The binder covers a surface built mainly from a helical stretch of the target, bordered by strands and loops. The target is an HNH homing endonuclease, from a family of enzymes that cut DNA at specific sites. The binder is a small helical protein of 84 residues. Every structure and outcome below is a model's prediction; no experiment has yet tested any of them.

Target sequence: MEKWKDIVEYEGLYQVSNLGNVYSFKTNKYLKPSGDKYLHVILSKNNRTKTVRIHRLVAEAFIPNQDNKPQVNHIDGDRYNNNVKNLEWLTCKENIVHAYDYLGKVASTTNAHNSNKVRCEVIEKSNGNSIIFDSIKEAENYYGVHTNTFSRAITKQNGKMRKYNIRKLD

Starting binder sequence: MPLPSEADAEIAELAQIARDIMEELVAELRAQGIPPTRESLLAAGDDPGLSPAERQMERFRERGLDADDQNLALNEYVRRLRQQ

The predicted pose of the binder on its target:
Amino acid sequence: MEKWKDIVEYEGLYQVSNLGNVYSFKTNKYLKPSGDKYLHVILSKNNRTKTVRIHRLVAEAFIPNQDNKPQVNHIDGDRYNNNVKNLEWLTCKENIVHAYDYLGKVASTTNAHNSNKVRCEVIEKSNGNSIIFDSIKEAENYYGVHTNTFSRAITKQNGKMRKYNIRKLD
Amino acid sequence: MPLPSEADAEIAELAQIARDIMEELVAELRAQGIPPTRESLLAAGDDPGLSPAERQMERFRERGLDADDQNLALNEYVRRLRQQ
């Protein structure tokens, strides 16, 4: 069931719903969302306008934020789905870890196999940076290369690639 | 057929920023002999007490990203990794 709450600082002027709709009492119409990166609306008060992001309006109205977390995350990854059920408050710390956990879950759900248990070092040739990974697959995910790219390079090319040098550590 | 928007270019740039920052985080943890895990990313440091994740938050801010942009950047980085 759609529920409505006043928008903070705009009480009596605009409301936001738990489904991501915004209503104007000034014009008696729903505002049409716009934006490409984020859906937003333009609110007007005292002859001043403000562009506000709908996911923030929904989260601020309907989701308690006792810990004052600064970010609103779209749980399903669809930044246009502003249903309150798809929103959560995050710290920047949680956001970074969430992204990292996702990469780890992908590695885990493919079942453990030998490449997941073999530590490796990857040297990026352009800058000389060296990173040690707990598995070859973790390294492949980190650098965004196709599955088994580093594994095949180690087996068939002695770890030498155009952009990287890779070696097993175990 | 629509052309890629300016927002598509902005989102691609955000994803690259997130990649750079994640690489920096992993490099810092590895230099300390610490594997990057959920626990190690959240562990408070000794002084000033900032976790690795909190230090990386400052790097996002230094690049001019607000909190929503940081969230989008990391989510888009992960999305693009899956597609490769």
């Amino acid at each position: 069931m759609e529920k409505w709450k006043d928008i903070v600082e705009y009480e009596g002027l605009y409301q936001v719903s738990n489904l991501g709709n915004v209503y104007s009492f000034k014009t008696n119409k729903y505002l049409k969302p716009s934006g490409d990166k984020y859906l937003h609306v333009i609110l007007s008060k005292n002859n001043r306008t403000k562009t506000v992001r709908i996911h923030r309006l929904v989260a601020e109205a309907f989701i308690p934020n006792q810990d004052n977390k600064p970010q609103v995350n779209h749980i399903d990854g669809d930044r246009y789905n502003n249903n309150v059920k798809n929103l959560e408050w995050l710290t920047c710390k949680e956001n970074i870890v969430h992204a990292y956990d996702y990469l780890g879950k992908v590695a885990s759900t493919t079942n453990a196999h030998n490449s997941n248990k073999v530590r490796c070092e990857v040297i990026e040739k352009s800058n000389g940076n060296s990173i040690i990974f707990d598995s070859i697959k973790e390294a492949e995910n980190y650098y965004g290369v196709h599955t088994n790219t580093f594994s095949r390079a180690i087996t068939k090319q002695n770890g030498k690639m155009r952009k990287y040098n890779i070696r097993k550590l175990d | 057929m629509p052309l890629p928007s300016e927002a598509d270019a902005e989102i691609a740039e955000l994803a690259q920023i997130a990649r750079d920052i994640m690489e920096e985080l992993v490099a810092e943890l590895r230099a300390q002999g610490i594997p990057p895990t959920r626990e190690s990313l959240l562990a408070a440091g000794d002084d000033p007490g900032l976790s690795p994740a909190e230090r990386q938050m400052e790097r996002f801010r230094e690049r001019g990203l607000d909190a929503d942009d940081q969230n989008l950047a990391l989510n888009e980085y992960v999305r693009r990794l899956r597609q490769q």

The target surface offers three kinds of chemistry. Its helical stretch shows a greasy face, with Ile96, Val97, Ala99, Tyr100 and Leu103. Positive charges sit around it: Lys37, Arg53, Arg56 and Lys93. Two acids, Asp36 and Asp101, lie toward the edges. In the starting model, the binder's helix 2 lies against Lys93, Val97 and Tyr100, while its helix 4 runs past Tyr38, Arg56, Asn95 and Tyr102. In each round, substitutions are made on the current lead, the best design so far, and compared with it. Try to guess each answer before reading on.

### Round 1: G45V and L74W

What happens if two binder positions facing the target's helical stretch, Gly45 on helix 2 and Leu74 on helix 4, both receive larger side chains?

Computed binding goes up, and the pair becomes the current lead. Gly45 has no lasting contact with the target, whereas Val45 rests on Lys93 and Ile96. Trp74 keeps the neighbors Leu74 had: Asn95, Ile96 and Ala99. The binder's pose also shifts, and its Asp46 gains a salt bridge with Lys93. Added greasy surface probably helps, but the round cannot divide the credit between the two substitutions.

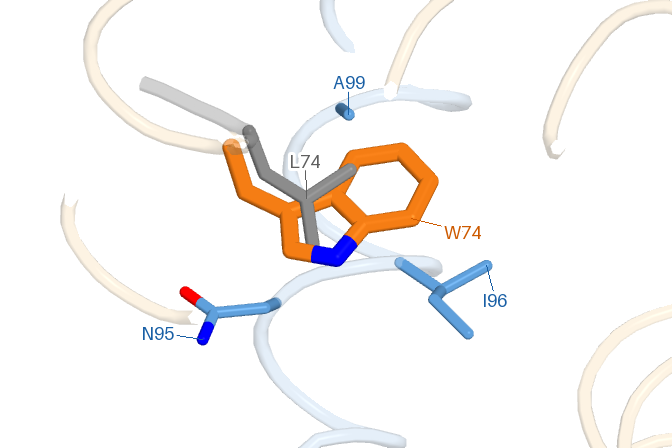
L74W beside the target's Asn95, Ile96 and Ala99, with the old side chain in gray, the new one in orange and the target's residues in blue. In every panel, a dashed line is a polar contact in that particular model; the text goes by what most predictions agree on, which may be fewer bonds.

### Round 2: E6W, A7E and L72Y

Can the binder's outer edge, near the target's Asp36 to Tyr38 loop, take two changes on helix 1 (E6W, A7E) and one on helix 4 (L72Y)?

The trio is computed to be unfavorable, and the current lead stays. Trp6 now lies on Lys37, but Glu7 loses the contacts Ala7 made with Asp36 and Lys37. Tyr72 trades Lys37 and Tyr38 for Arg79. Nearby, the binder's Glu10 loses its salt bridge with Lys37. One likely factor is that Glu7 brings negative charge toward Asp36, although the three effects are not separated.

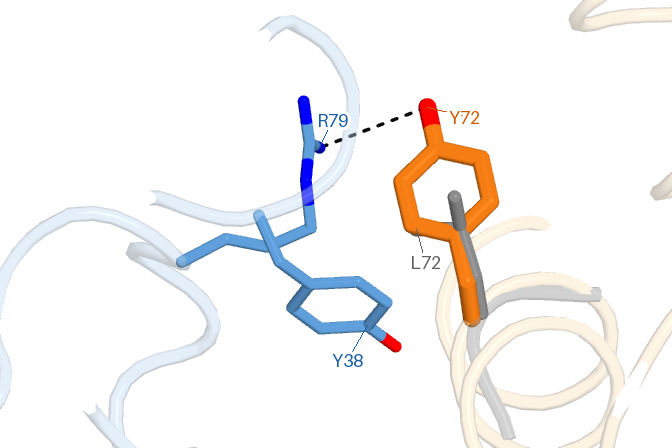
L72Y near the target's Tyr38 and Arg79, with the old binder laid onto the new pose.

### Round 3: L42Q and M57F

Does it matter if Leu42 on helix 2 becomes polar while Met57 on helix 3 becomes aromatic?

Hardly: computed binding stays about level, so the current lead is kept. Gln42 still touches Val97 but no longer Lys93, and Phe57 leaves Cys92 for Ile96. Elsewhere the binder's Asp46 loses its salt bridge with Lys93, while its Asp68 gains a hydrogen bond to His55. These gains and losses may roughly cancel.

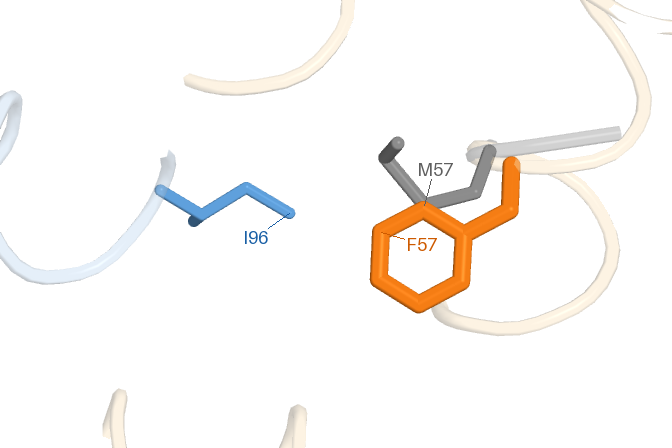
M57F beside the target's Ile96, with the old binder laid onto the new pose.

### Round 4: D68I

What if Asp68, an acid on helix 4 placed among the target's Tyr38, His55 and Arg56, becomes the greasy Ile68?

This single substitution is expected to reduce affinity sharply, and it is not carried forward. Asp68 forms salt bridges with Arg53 and Arg56, and its backbone hydrogen-bonds to Tyr38. For Ile68 the model gives no reliable placement, so its new contacts cannot be read. The plain inference is charge: isoleucine cannot pair with two arginines.

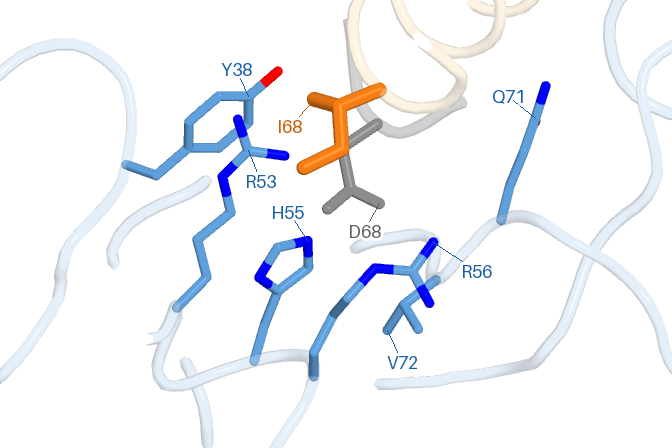
D68I among the target's Tyr38, Arg53, His55, Arg56, Gln71 and Val72, with the variant laid onto the earlier design's pose.

### Round 5: T37I and R38L

Would greasier side chains at Thr37, in a loop, and Arg38, at the start of helix 2, suit the nearby Tyr100?

Computed binding goes down by a wide margin, and the current lead remains. Ile37 gains a backbone hydrogen bond to Tyr100, and Leu38 also rests on that tyrosine. However, Leu38 gives up Arg38's contacts with Val97 and Asp101, including the salt bridge with Asp101. The pose shifts too, and Glu10 loses Lys37. Losing a positive charge opposite Asp101 is a reasonable explanation, though T37I came along with it.

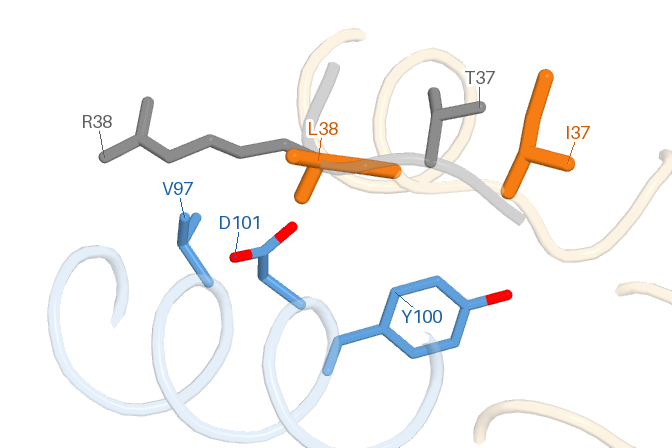
T37I and R38L near the target's Val97, Tyr100 and Asp101.

### Round 6: S51P

Does a proline at position 51, in a binder loop away from the target, change anything?

No clear change is computed, and the current lead stays in place. Neither Ser51 nor Pro51 has a lasting contact with the target. The binder's Asp68 does pick up contacts with Arg53 and His55, yet the prediction barely responds. A position this remote probably has little direct say in binding.

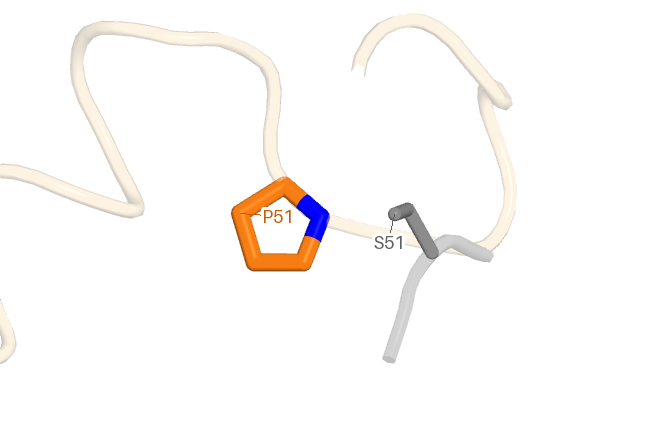
S51P in its loop, with the old binder laid onto the new pose and no target residue close enough to draw.

### Round 7: A67F

Is there room for a phenylalanine at position 67, where the small Ala67 at the start of helix 4 sits on the target's Pro70?

The swap is computed to be unfavorable, so Ala67 stays in the current lead. Phe67 touches more of the target, reaching Gln71 and Cys92 as well as Pro70. Meanwhile the neighboring Asp69 loses both of its hydrogen bonds to Tyr38, and Ala7 loses Lys37. The larger ring may disturb its surroundings more than its own contacts repay.

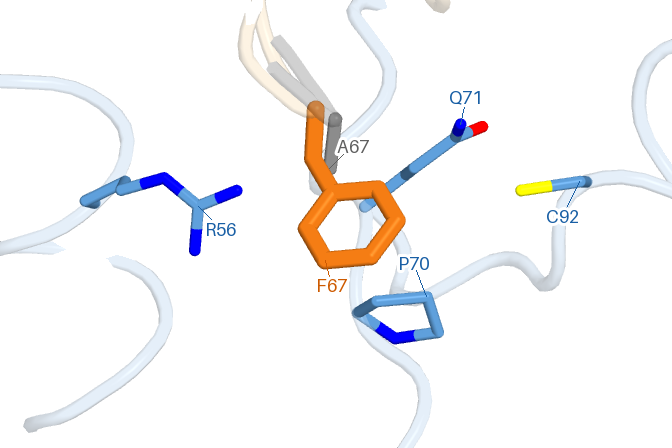
A67F near the target's Arg56, Pro70, Gln71 and Cys92, with the old binder laid onto the new pose.

### Round 8: D46A, D68E and L72F

What comes of removing the acid at position 46 on helix 2, lengthening the one at 68 on helix 4, and placing a ring at 72?

Together they are expected to reduce affinity greatly, and none is kept. Ala46 only grazes Lys93, where Asp46 had a salt bridge. Glu68 retains its salt bridge with Arg56 but not the one with Arg53. Phe72 adds Arg79 to its contacts and gains a backbone hydrogen bond to Tyr38. Lost charge pairing, most simply at Lys93, fits the fall, but the combination hides each substitution's share.

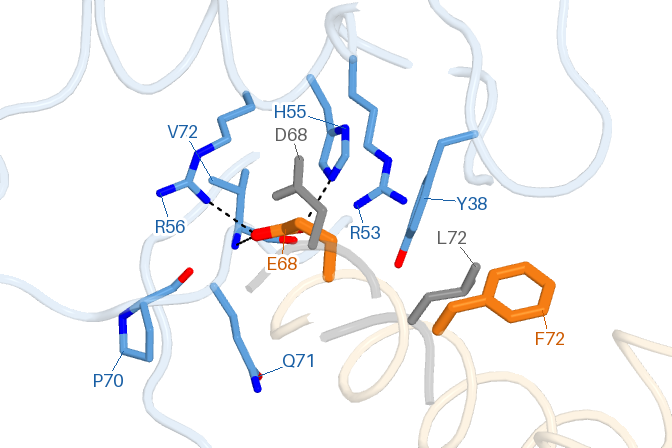
D68E and L72F near the target's Tyr38, Arg53, His55, Arg56, Pro70, Gln71 and Val72.

### Round 9: E10D and L72W

How does the binder respond to a shorter acid at position 10 on helix 1, paired with a tryptophan at 72?

Computed binding goes down, and the current lead is unchanged. Asp10 keeps the salt bridge with Lys37 but loses the packing against it. Trp72 holds Lys37 and Tyr38 and adds Arg79. Around them, Asp69 drops a hydrogen bond to Tyr38 and Val78 loses His98. Wider contact at 72 evidently does not make up for the rest, and the source of the loss stays open.

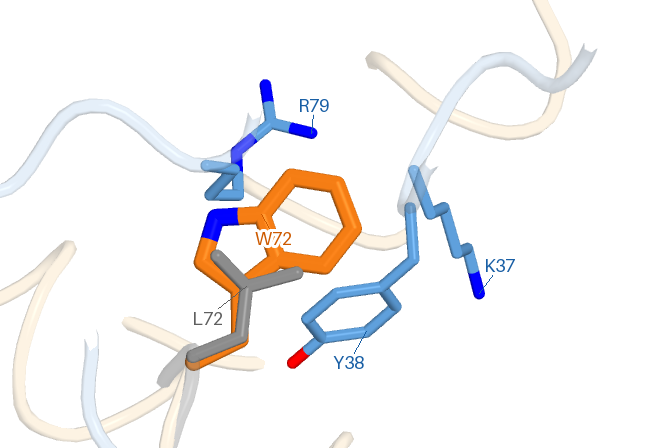
L72W beside the target's Lys37, Tyr38 and Arg79.

### Round 10: I11H and R38Q

Can Arg38 be replaced by the neutral but polar Gln38, while Ile11 on helix 1 becomes histidine?

The pair is computed to be strongly unfavorable, and the current lead holds. Before the change, Ile11 lies on Lys37, and Arg38 has its salt bridge with Asp101. Neither new side chain is placed reliably, so no new contacts can be described. Glutamine has no charge to offer Asp101, which may matter here, but I11H could also contribute.

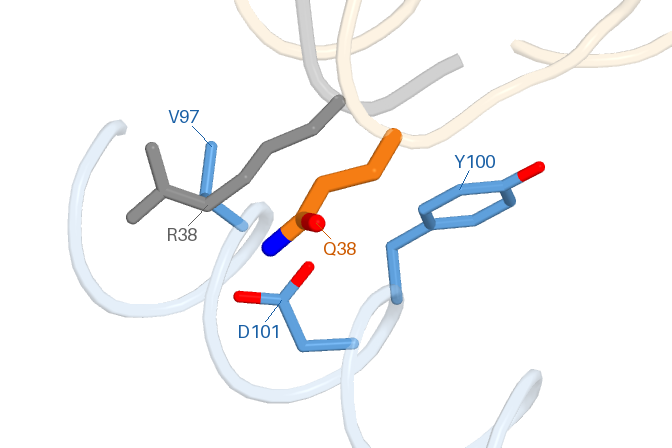
R38Q near the target's Val97, Tyr100 and Asp101, with the variant laid onto the earlier design's pose.

### Round 11: D68Y and R82W

Would aromatic residues serve at two helix 4 positions, 68 beside the target's arginines and 82 beside Tyr102?

Computed binding goes down heavily, and both substitutions are dropped. Asp68 had paired with Arg53 and Arg56, and Arg82 had hydrogen-bonded to Tyr102 while lying against it. The model settles on no dependable position for either new ring. Tyrosine lacks the negative charge that suits two arginines, a likely part of the loss, though R82W is not tested apart from it.

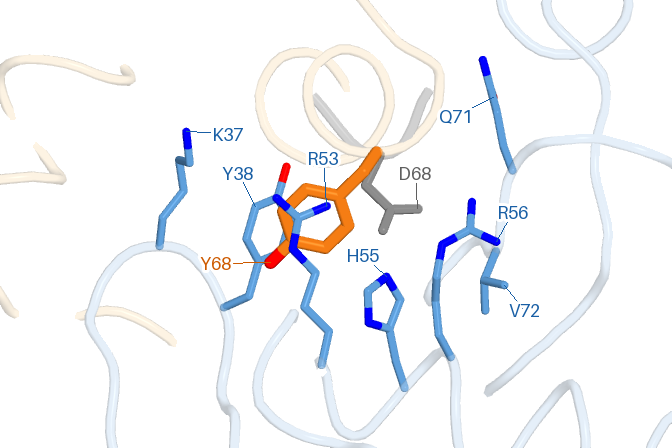
D68Y near the target's Lys37, Tyr38, Arg53, His55, Arg56, Gln71 and Val72, with the variant laid onto the earlier design's pose.

### Round 12: L41V and L65A

What if two leucines are trimmed, one at position 41 facing Tyr100 from helix 2, the other at 65 in a loop?

The pair is expected to enhance affinity and becomes the current lead. Val41 keeps the contact with Tyr100, and position 65 has no lasting target contact before or after. Met22 on helix 1 gains Leu103. That is a small difference, and the contacts do not really explain the improvement.

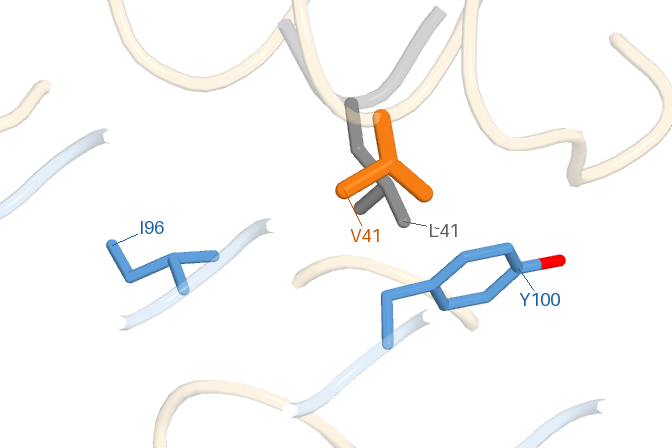
L41V near the target's Ile96 and Tyr100, with the old binder laid onto the new pose.

### Round 13: W74I

Does position 74 need its tryptophan, or will a smaller greasy residue do?

Isoleucine is computed to be unfavorable, so Trp74 remains in the current lead. Trp74 spans Asn95, Ile96 and Ala99; Ile74 touches only Asn95. The pose shifts as well, and Val45 loses Ile96. The smaller side chain probably covers too little of this greasy patch.

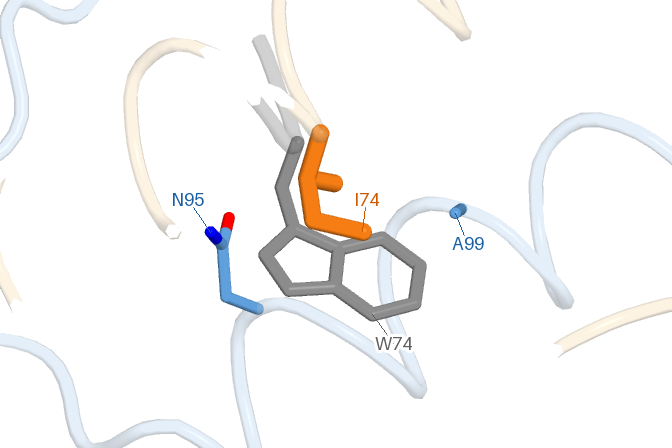
W74I beside the target's Asn95 and Ala99, with the old binder laid onto the new pose.

### Round 14: A7M and R80K

Can position 7 on helix 1 carry a long greasy side chain, with Arg80 on helix 4 changed to lysine?

Computed binding is essentially unchanged, and the current lead stays. Met7 still rests on Asp36 and Lys37 but loses Ala7's backbone hydrogen bond to Asp36. Arg80 only grazes Asn141, and Lys80 has no lasting contact. Arg82 gains a hydrogen bond to Tyr102, while Met22 loses Leu103. The mixture offers no clear reason to expect a change either way.

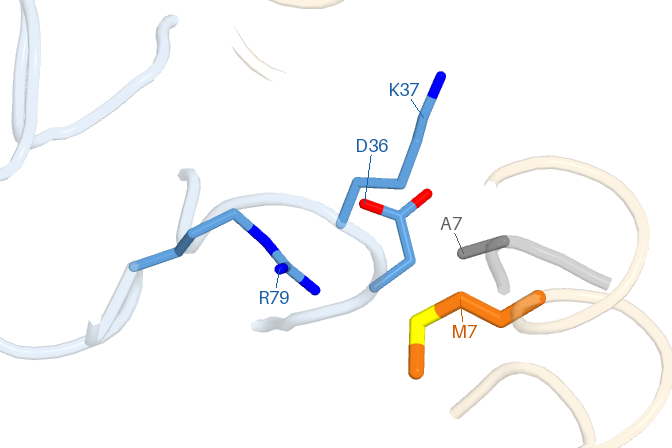
A7M near the target's Asp36, Lys37 and Arg79.

### Round 15: L42M, D66Y and A67F

What is the effect of three larger or reshaped side chains: methionine at 42, tyrosine at 66 in the loop before helix 4, and phenylalanine at 67?

The set is expected to reduce affinity severely, and the current lead survives. Met42 keeps Leu42's contacts with Lys93 and Val97. Tyr66, by contrast, has no lasting contact where Asp66 had a salt bridge with Arg53. Phe67 swaps Pro70 for a backbone hydrogen bond to Gln71, and the pose shifts. The missing acid opposite Arg53 is a plausible cause, with the bulk at 67 another.

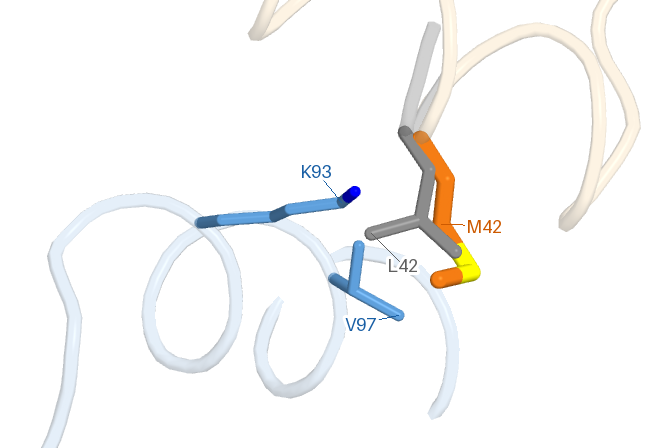
L42M near the target's Lys93 and Val97, with the old binder laid onto the new pose.

### Round 16: L42E

And if position 42 on helix 2 becomes acidic instead?

Computed binding goes up, and Glu42 enters the current lead. It touches the same two residues as Leu42, Lys93 and Val97, while Met22 loses Leu103. No salt bridge appears in the model, but a negative charge close to Lys93 is a sensible reason for the gain.

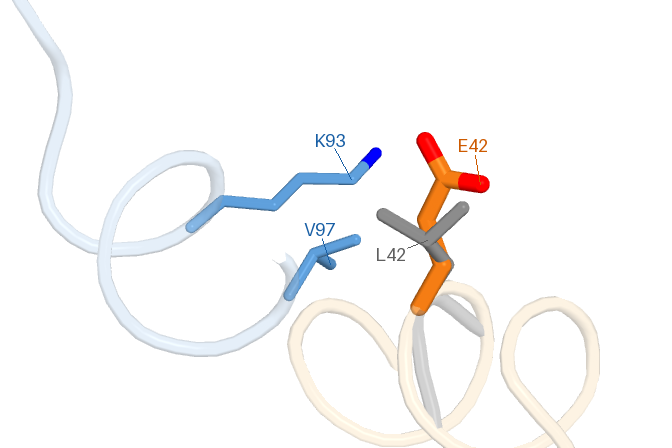
L42E beside the target's Lys93 and Val97, with the old binder laid onto the new pose.

### Round 17: L50F, Q56M and D68E

How does a longer acid at position 68 fare when it comes with L50F in a loop and Q56M on helix 3?

The trio is computed to be favorable and replaces the current lead. Glu68 gives up the salt bridge with Arg53 but keeps the one with Arg56, and its side chain hydrogen-bonds to His55 and to the backbone of Val72. Phe50 and Met56 have no lasting target contacts, though nearby Pro52 gains Ile96 and Ala53 gains Cys92. Glu68's longer reach may help, but the three substitutions are not separated.

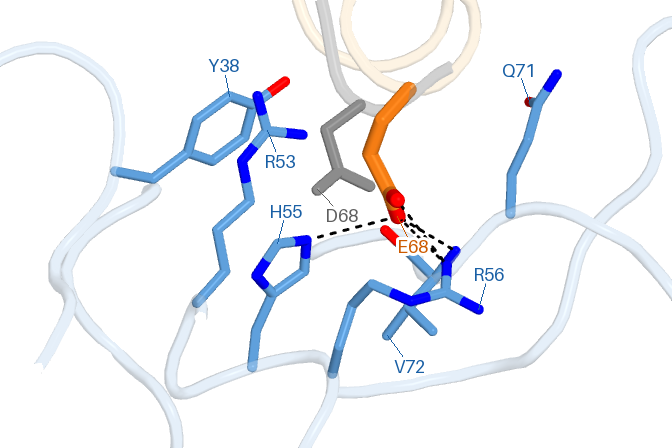
D68E among the target's Tyr38, Arg53, His55, Arg56, Gln71 and Val72, with the old binder laid onto the new pose.

### The design that comes out ahead

The last lead is the best design overall, with computed binding far stronger than the starting binder's. It carries L41V, L42E, G45V, L50F, Q56M, L65A, D68E and L74W.

Final binder sequence: MPLPSEADAEIAELAQIARDIMEELVAELRAQGIPPTRESVEAAVDDPGFSPAERMMERFRERGADAEDQNLAWNEYVRRLRQQ

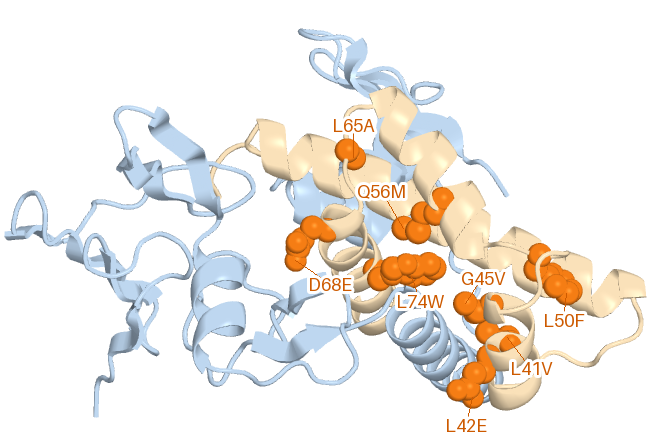
The whole final complex, with the target in pale blue, the binder in pale orange and the side chains that differ from the start as orange spheres.

### What this target wants from a binder

The predictions favor matching charge first. Position 68 wants an acid facing Arg56 and its neighbors: isoleucine alone costs a great deal, and tyrosine fails in company. Glutamate appears in both a losing and a winning combination, so its advantage over aspartate is unproven. Near Lys93, Glu42 helps on its own, and keeping Asp46 looks wise, though its removal was tried only alongside other changes. Asp66, opposite Arg53, deserves the same cautious respect. At position 38, an arginine facing Asp101 seems important; both replacements did badly, each with a partner.

Next comes greasy cover. Position 74 favors a broad tryptophan over Ile96 and Ala99, since isoleucine alone is worse. Val45 and Val41 belong to winning pairs, so their own shares are uncertain.

Finally, avoid bulk where space seems short. Ala67 is better left small, as phenylalanine alone lowers computed binding. At position 72, aromatic rings appear only in losing combinations, so leucine is the safer choice. More contacts at one position do not guarantee a better prediction; what the neighbors lose counts too.